# A nanobody against an Aspergillus ricin B lectin domain protein

The target was a ricin B lectin domain-containing protein from Aspergillus, possibly a single domain of it. Its site consisted mostly of loops near the C-terminus of the sequence shown, and the binder was a 120-residue nanobody.

Target sequence: MSSEYLESGRYYIKSKESGEYLTVSQEDGSIVARPEKEKPFEFSSADENGFSISLEGGDALGIQDETLVAGASSAVWNVTKSEAQHAWVFVEVDGSKGWWLNGEEPKTVNVRPLAVAPCYPPQYPTSELFVLESA

Starting nanobody: QWQLVESGGGLVQAGGSLRLSCTASGFSVRTNNMAWYRQTAGNEREWVAFIFSDGDTFYAKSVKGRFTISRDNAKNTVYLQMNSLKPEDTAVYYCATWTIIGGKPIVTHWGQGTPVTVSS

Modelled complex:
Amino acid sequence: MSSEYLESGRYYIKSKESGEYLTVSQEDGSIVARPEKEKPFEFSSADENGFSISLEGGDALGIQDETLVAGASSAVWNVTKSEAQHAWVFVEVDGSKGWWLNGEEPKTVNVRPLAVAPCYPPQYPTSELFVLESA
Amino acid sequence: QWQLVESGGGLVQAGGSLRLSCTASGFSVRTNNMAWYRQTAGNEREWVAFIFSDGDTFYAKSVKGRFTISRDNAKNTVYLQMNSLKPEDTAVYYCATWTIIGGKPIVTHWGQGTPVTVSS
């Protein structure tokens, strides 16, 4: 599948590293990984072939203090498929930072300049890879 | 000055094993991305295995399941354990470190290489 084509729609997002699903913490709006599929995220087309990603009917995902959060601000995300690793990489359109799952508890999705190996096709650490499942 | 010194190469029979070592000086393998490459005569260097600073590892298709990259932070050393060796694994093996410059992964330092010959 082309890395530049993802249809707008509703998706569950699973960390390739932990095998767990992303959801919103009710305490602070941070995005965390948990075993259960809760609510899907809505991916809506935005400028520059990116996506606005939000809770179904709710707050959009943005960045606060290097953490992915719902409701603090909104961002537009480039969502690019790694064909070699069968997963997706998320990078802010206006910046260089992308999603990575913090391995410390609680397991939150944070943002950073992504690591990538000097090879073709590109290889990313599994903490920077996410699997999309249509809802 | 950052330096990488490989050792452990030599002659081995097909089906055999070797362990290559790469000792770093001037920087820590714990906080840097490290790699093994190899080069056969008349060809460009090709990657063999990567280890990211966070410990994630990746292998070229031709060696996956037979080779293992690892590190010992206390000895500031990266290893390549090569099992079930084949004659096509014959090459000069290079240790390398890489980082992200301008959003792109760039190998910044190479060792001098250690030759491996696998006889049939």

Every structure and every verdict on binding here came from computation, with nothing measured. Residues are numbered sequentially along each chain, without an antibody numbering scheme.

The site centred on a largely nonpolar target stretch, A115, V116, A117, P118 and C119, with Q123, Y124, P125 and the helical T126 alongside. The starting nanobody met both stretches with CDR2 and laid CDR3 over V116 to P118. From its framework, Y37 hydrogen-bonded to the backbone of target P118, and W47 rested against target C119. Each round tested a mutation on the incumbent, the best design up to that point.

## The CDR3 and CDR2 faces

Round 1 made W98Y in CDR3, and the complex was predicted to hold together far less tightly than the incumbent's. The tryptophan had lain against target V116, A117 and P118, whereas the tyrosine variant could not be placed reliably. A smaller ring with a polar hydroxyl probably covered this nonpolar stretch less well.

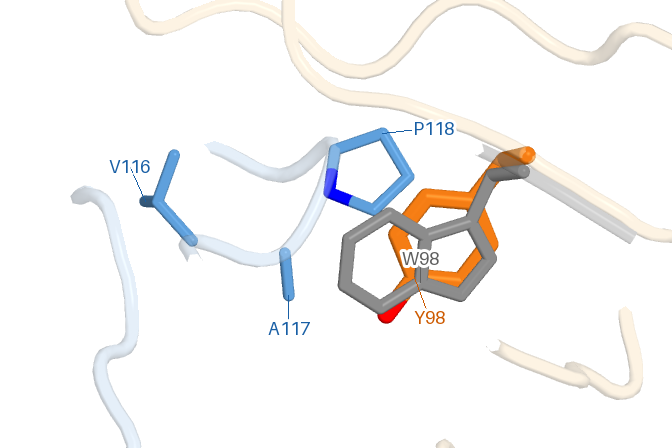
W98Y laid onto the earlier pose beside target V116, A117 and P118, with the old side chain gray, the new one orange and target residues blue. Here and below, any dashes link polar atoms that lie close in one sampled model; the discussion ignores those that don't recur across predictions.

Round 2 tried F52N in CDR2, a variant expected to show much weaker binding than the incumbent. F52 had bridged both target stretches, touching A115 to A117 as well as Y124 and P125. Asparagine gave no dependable model, presumably because a short polar amide could not replace that broad hydrophobic surface.

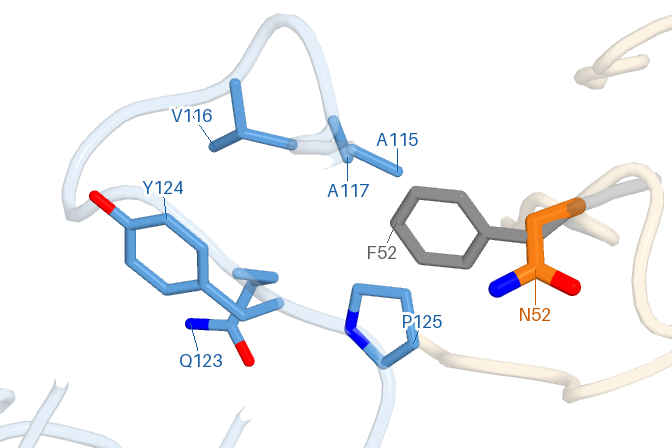
F52N overlaid on the earlier pose, with target A115 to A117 and Q123 to P125.

In round 3, F52I appeared to compromise predicted binding severely. No trustworthy arrangement emerged to replace the ring's contacts around target A117 and P125. Isoleucine is hydrophobic too, so the loss suggested that the reach or flatness of the ring mattered.

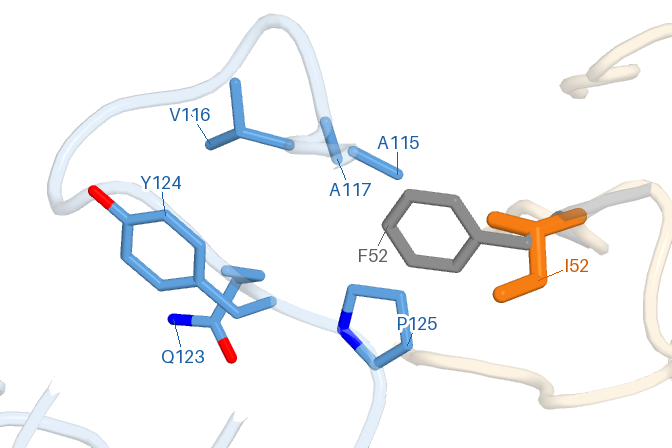
F52I set on the earlier pose, among target A115 to A117 and Q123 to P125.

Round 4 introduced W98F, and the modelled complex was much less tight than the incumbent's. Its geometry was too uncertain to show what became of the packing on target V116 to P118. Since phenylalanine has no hydroxyl, loss of the indole seemed the better explanation for this result and for W98Y.

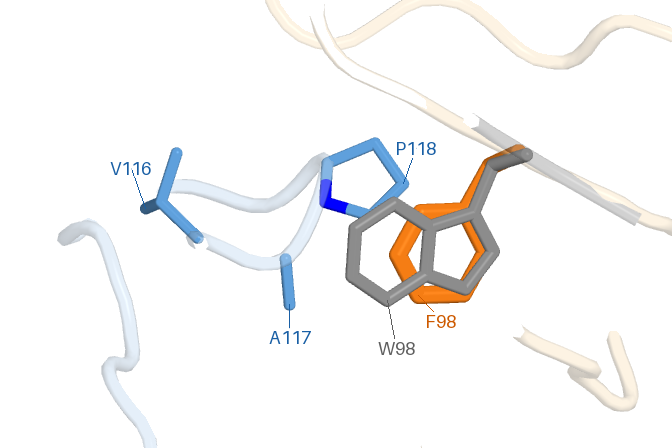
W98F superimposed on the earlier pose, next to target V116, A117 and P118.

Round 5 made D56Y in CDR2, for which far weaker binding was predicted. D56 had sat near the like charge of target E17, but it had also leaned on P125 and hydrogen-bonded to both the backbone and side chain of T126. The variant had no reliable placement. Losing those bonds, or adding bulk, probably outweighed any relief from repulsion.

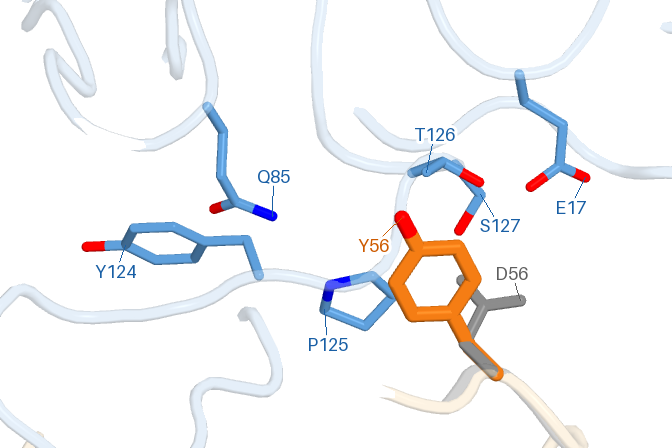
D56Y laid onto the earlier pose, with target residues including E17, P125 and T126.

## CDR1 and the rim at target A115

In round 6, N33H in CDR1 appeared to boost computed binding. The asparagine had made no consistent contact with the target, and the histidine only grazed A115. The larger ring may have filled out the rim or steadied neighbouring nanobody side chains, but so light a touch did not explain the gain. N33H was carried forward in the new incumbent.

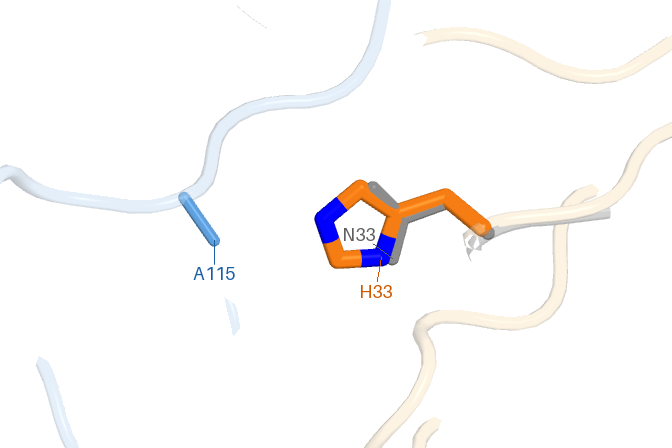
N33H beside target A115.

## Around target P118 and P125

Round 7 put F50R into CDR2, and the variant was predicted to bind far less tightly than the N33H incumbent. F50 had covered target A117, P118 and C119, while arginine left the binding mode unresolved. That patch offered no acidic partner, so burying a positive charge there was probably costly.

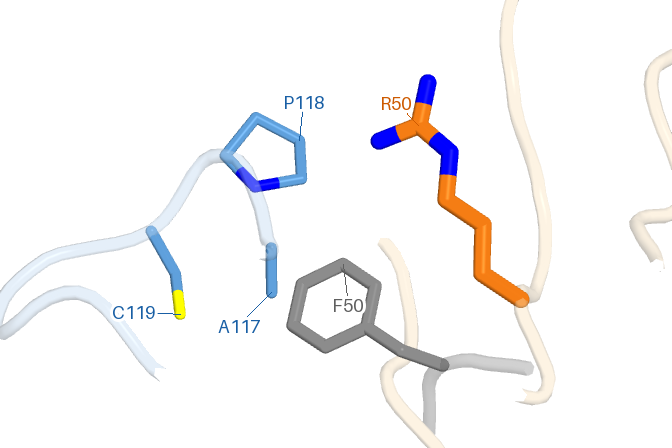
F50R with target A117, P118 and C119.

Round 8 tested F52E, which was expected to bind much more weakly than the incumbent. A carboxylate replaced the ring that had spanned target A115 to A117, Y124 and P125, and no credible complex resulted. The cost of stripping water from a charge likely added to the lost packing.

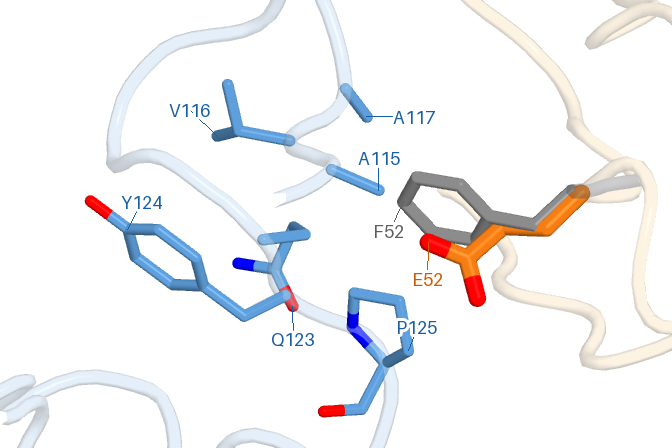
F52E overlaid on the earlier pose, facing target A115 to A117 and Q123 to P125.

In round 9, F52L appeared to weaken modelled binding sharply. The phenylalanine had reached both target stretches, but the leucine variant could not be positioned with any certainty. Together with F52I, this suggested that an aliphatic side chain was a poor substitute for the aromatic face.

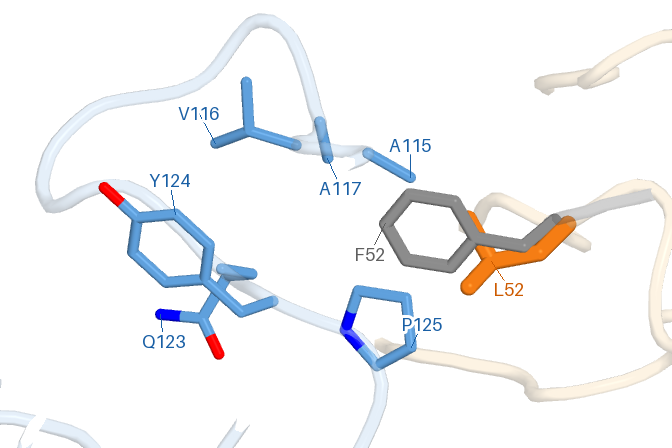
F52L set on the earlier pose, with target A115 to A117 and Q123 to P125.

Round 10 made V107E in CDR3, and the computed association was far looser than the incumbent's. Valine had rested on target P118, and the glutamate variant yielded no dependable structure. A proline ring offers nothing to compensate a charge, which may account for the loss.

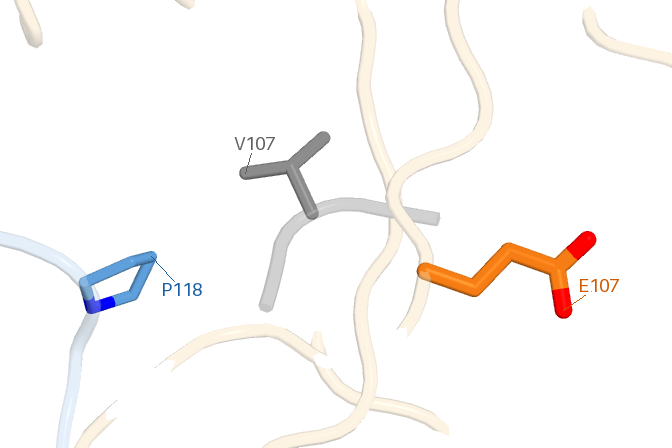
V107E superimposed on the earlier pose, beside target P118.

Round 11 tried F58Y in CDR2, and the expectation was for much weaker binding. F58 had lain along target Q123, Y124 and P125, whereas tyrosine instead formed a hydrogen bond to the backbone of Y124. Accommodating the hydroxyl may have displaced the ring, and the new bond apparently did not repay the cost.

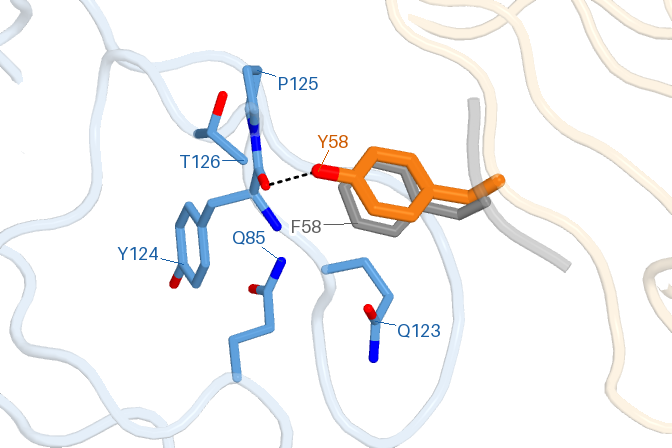
F58Y with target Q85 and Q123 to T126.

In round 12, W98L appeared to cut predicted binding drastically. In this incumbent, W98 hydrogen-bonded to the backbone of target V116 while lying against A117 and P118. The leucine model was too uncertain to read. Like tyrosine and phenylalanine, leucine lacks the broad indole and its NH donor, a plausible common cause.

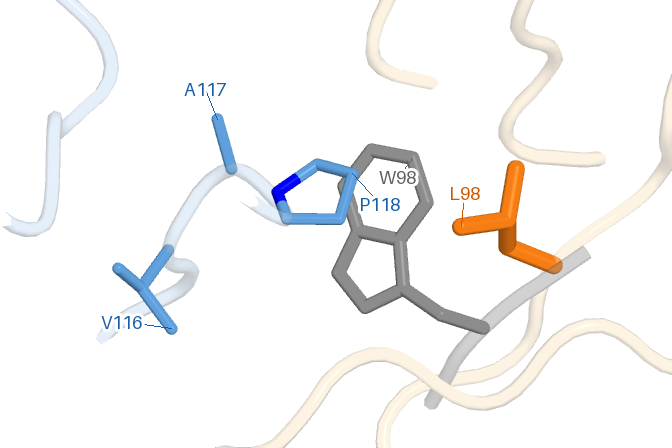
W98L next to target V116, A117 and P118.

Round 13 introduced F50M, and the complex was modelled as far less tight than the incumbent's. The ring's packing on target A117 to C119 gave way to an unsettled placement. Methionine is uncharged, so this result and F50R together pointed to a need for the rigid ring itself.

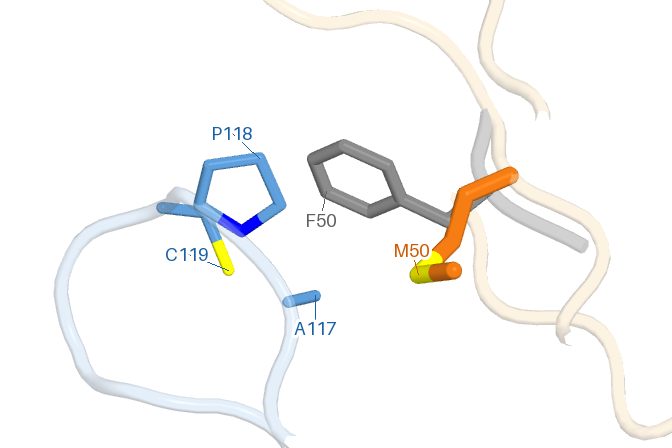
F50M laid onto the earlier pose, against target A117, P118 and C119.

Round 14 made P105M in CDR3, a variant predicted to show much weaker binding. The proline had nestled against target V116, A117 and P118, and no reliable fit was found with methionine. Proline probably supplied both a compact contact surface and a restraint on the shape of CDR3.

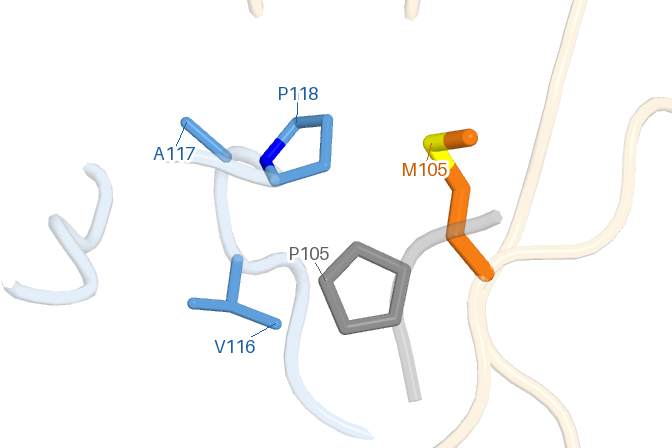
P105M with target V116, A117 and P118.

In round 15, V107I appeared to strengthen computed binding. Both valine and isoleucine sat against target P118, so the partner was unchanged. The extra carbon may have made that nonpolar contact snugger, consistent with the poor showing of glutamate here. The incumbent became N33H+V107I.

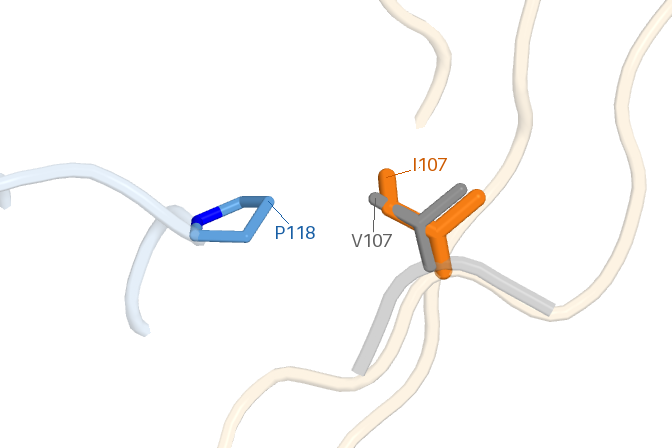
V107I beside target P118.

## The CDR2 edge at target Q123

Round 16 tested F58L, and the variant was predicted to bind more tightly than the incumbent. F58 had by now been touching target Q123 and Y124, and leucine kept only Q123, so the contacts alone did not explain the gain. A smaller nonpolar side chain may have let the surrounding interface settle, where the larger tyrosine had not. F58L was carried forward.

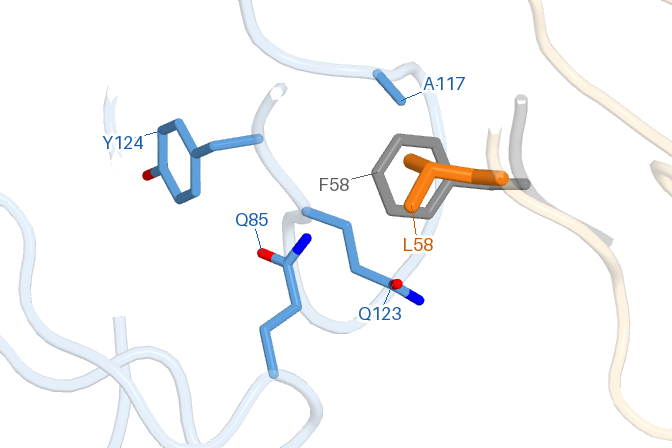
F58L among target Q85, A117, Q123 and Y124.

In round 17, L58I appeared to be about neutral for predicted binding. Isoleucine met target Q123 as leucine had, suggesting that the branch point mattered little at this position. The incumbent kept its leucine.

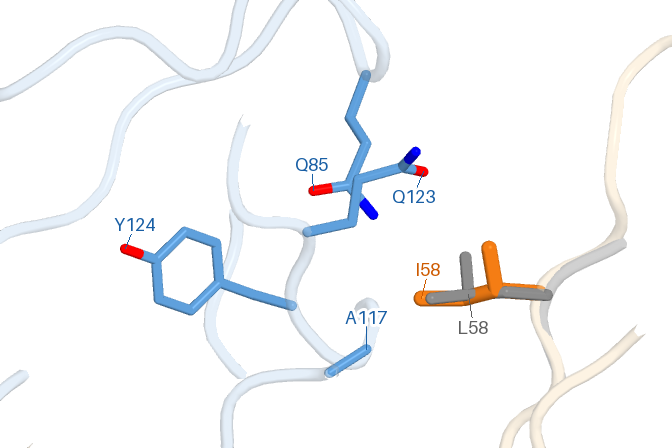
L58I among target Q85, A117, Q123 and Y124.

## The interface as a whole

The best design of the series was N33H+F58L+V107I. Its predicted binding was far better than that of the start, and its interface was modelled with confidence.

Final nanobody: QWQLVESGGGLVQAGGSLRLSCTASGFSVRTNHMAWYRQTAGNEREWVAFIFSDGDTLYAKSVKGRFTISRDNAKNTVYLQMNSLKPEDTAVYYCATWTIIGGKPIITHWGQGTPVTVSS

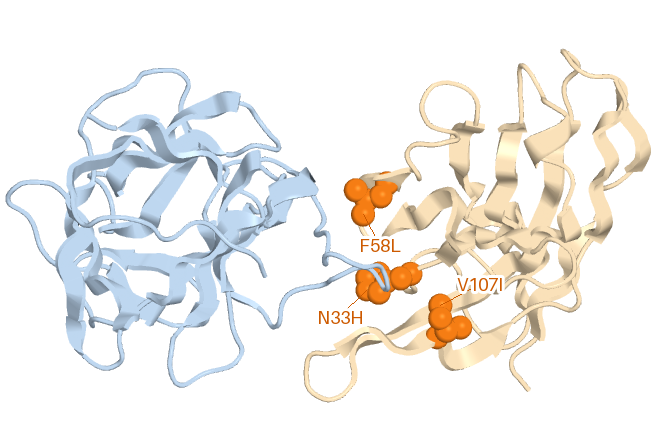
The whole final complex, with the target pale blue, the nanobody pale orange and the side chains changed by N33H+F58L+V107I as orange spheres.

The predictions favored a binder that wrapped target A115 to C119 in closely fitting nonpolar side chains. On the nanobody, that meant phenylalanine at 50 and 52, proline at 105, and tryptophan at 98, which also hydrogen-bonded to the backbone of target V116. Aspartate was preferred to tyrosine at 56, where it bonded to target T126. Nanobody Y37, W47 and I100 also touched the target, and D54 lay near the like charge of target E17, but none of these was varied.

Around that core, the predictions favored histidine over asparagine at nanobody position 33, isoleucine over valine at 107, and leucine or isoleucine over an aromatic ring at 58. They argued against charge at 50, 52 or 107, against tyrosine at 58, and against giving up the rings at 50, 52, 98 or 105, even for seemingly conservative hydrophobic replacements.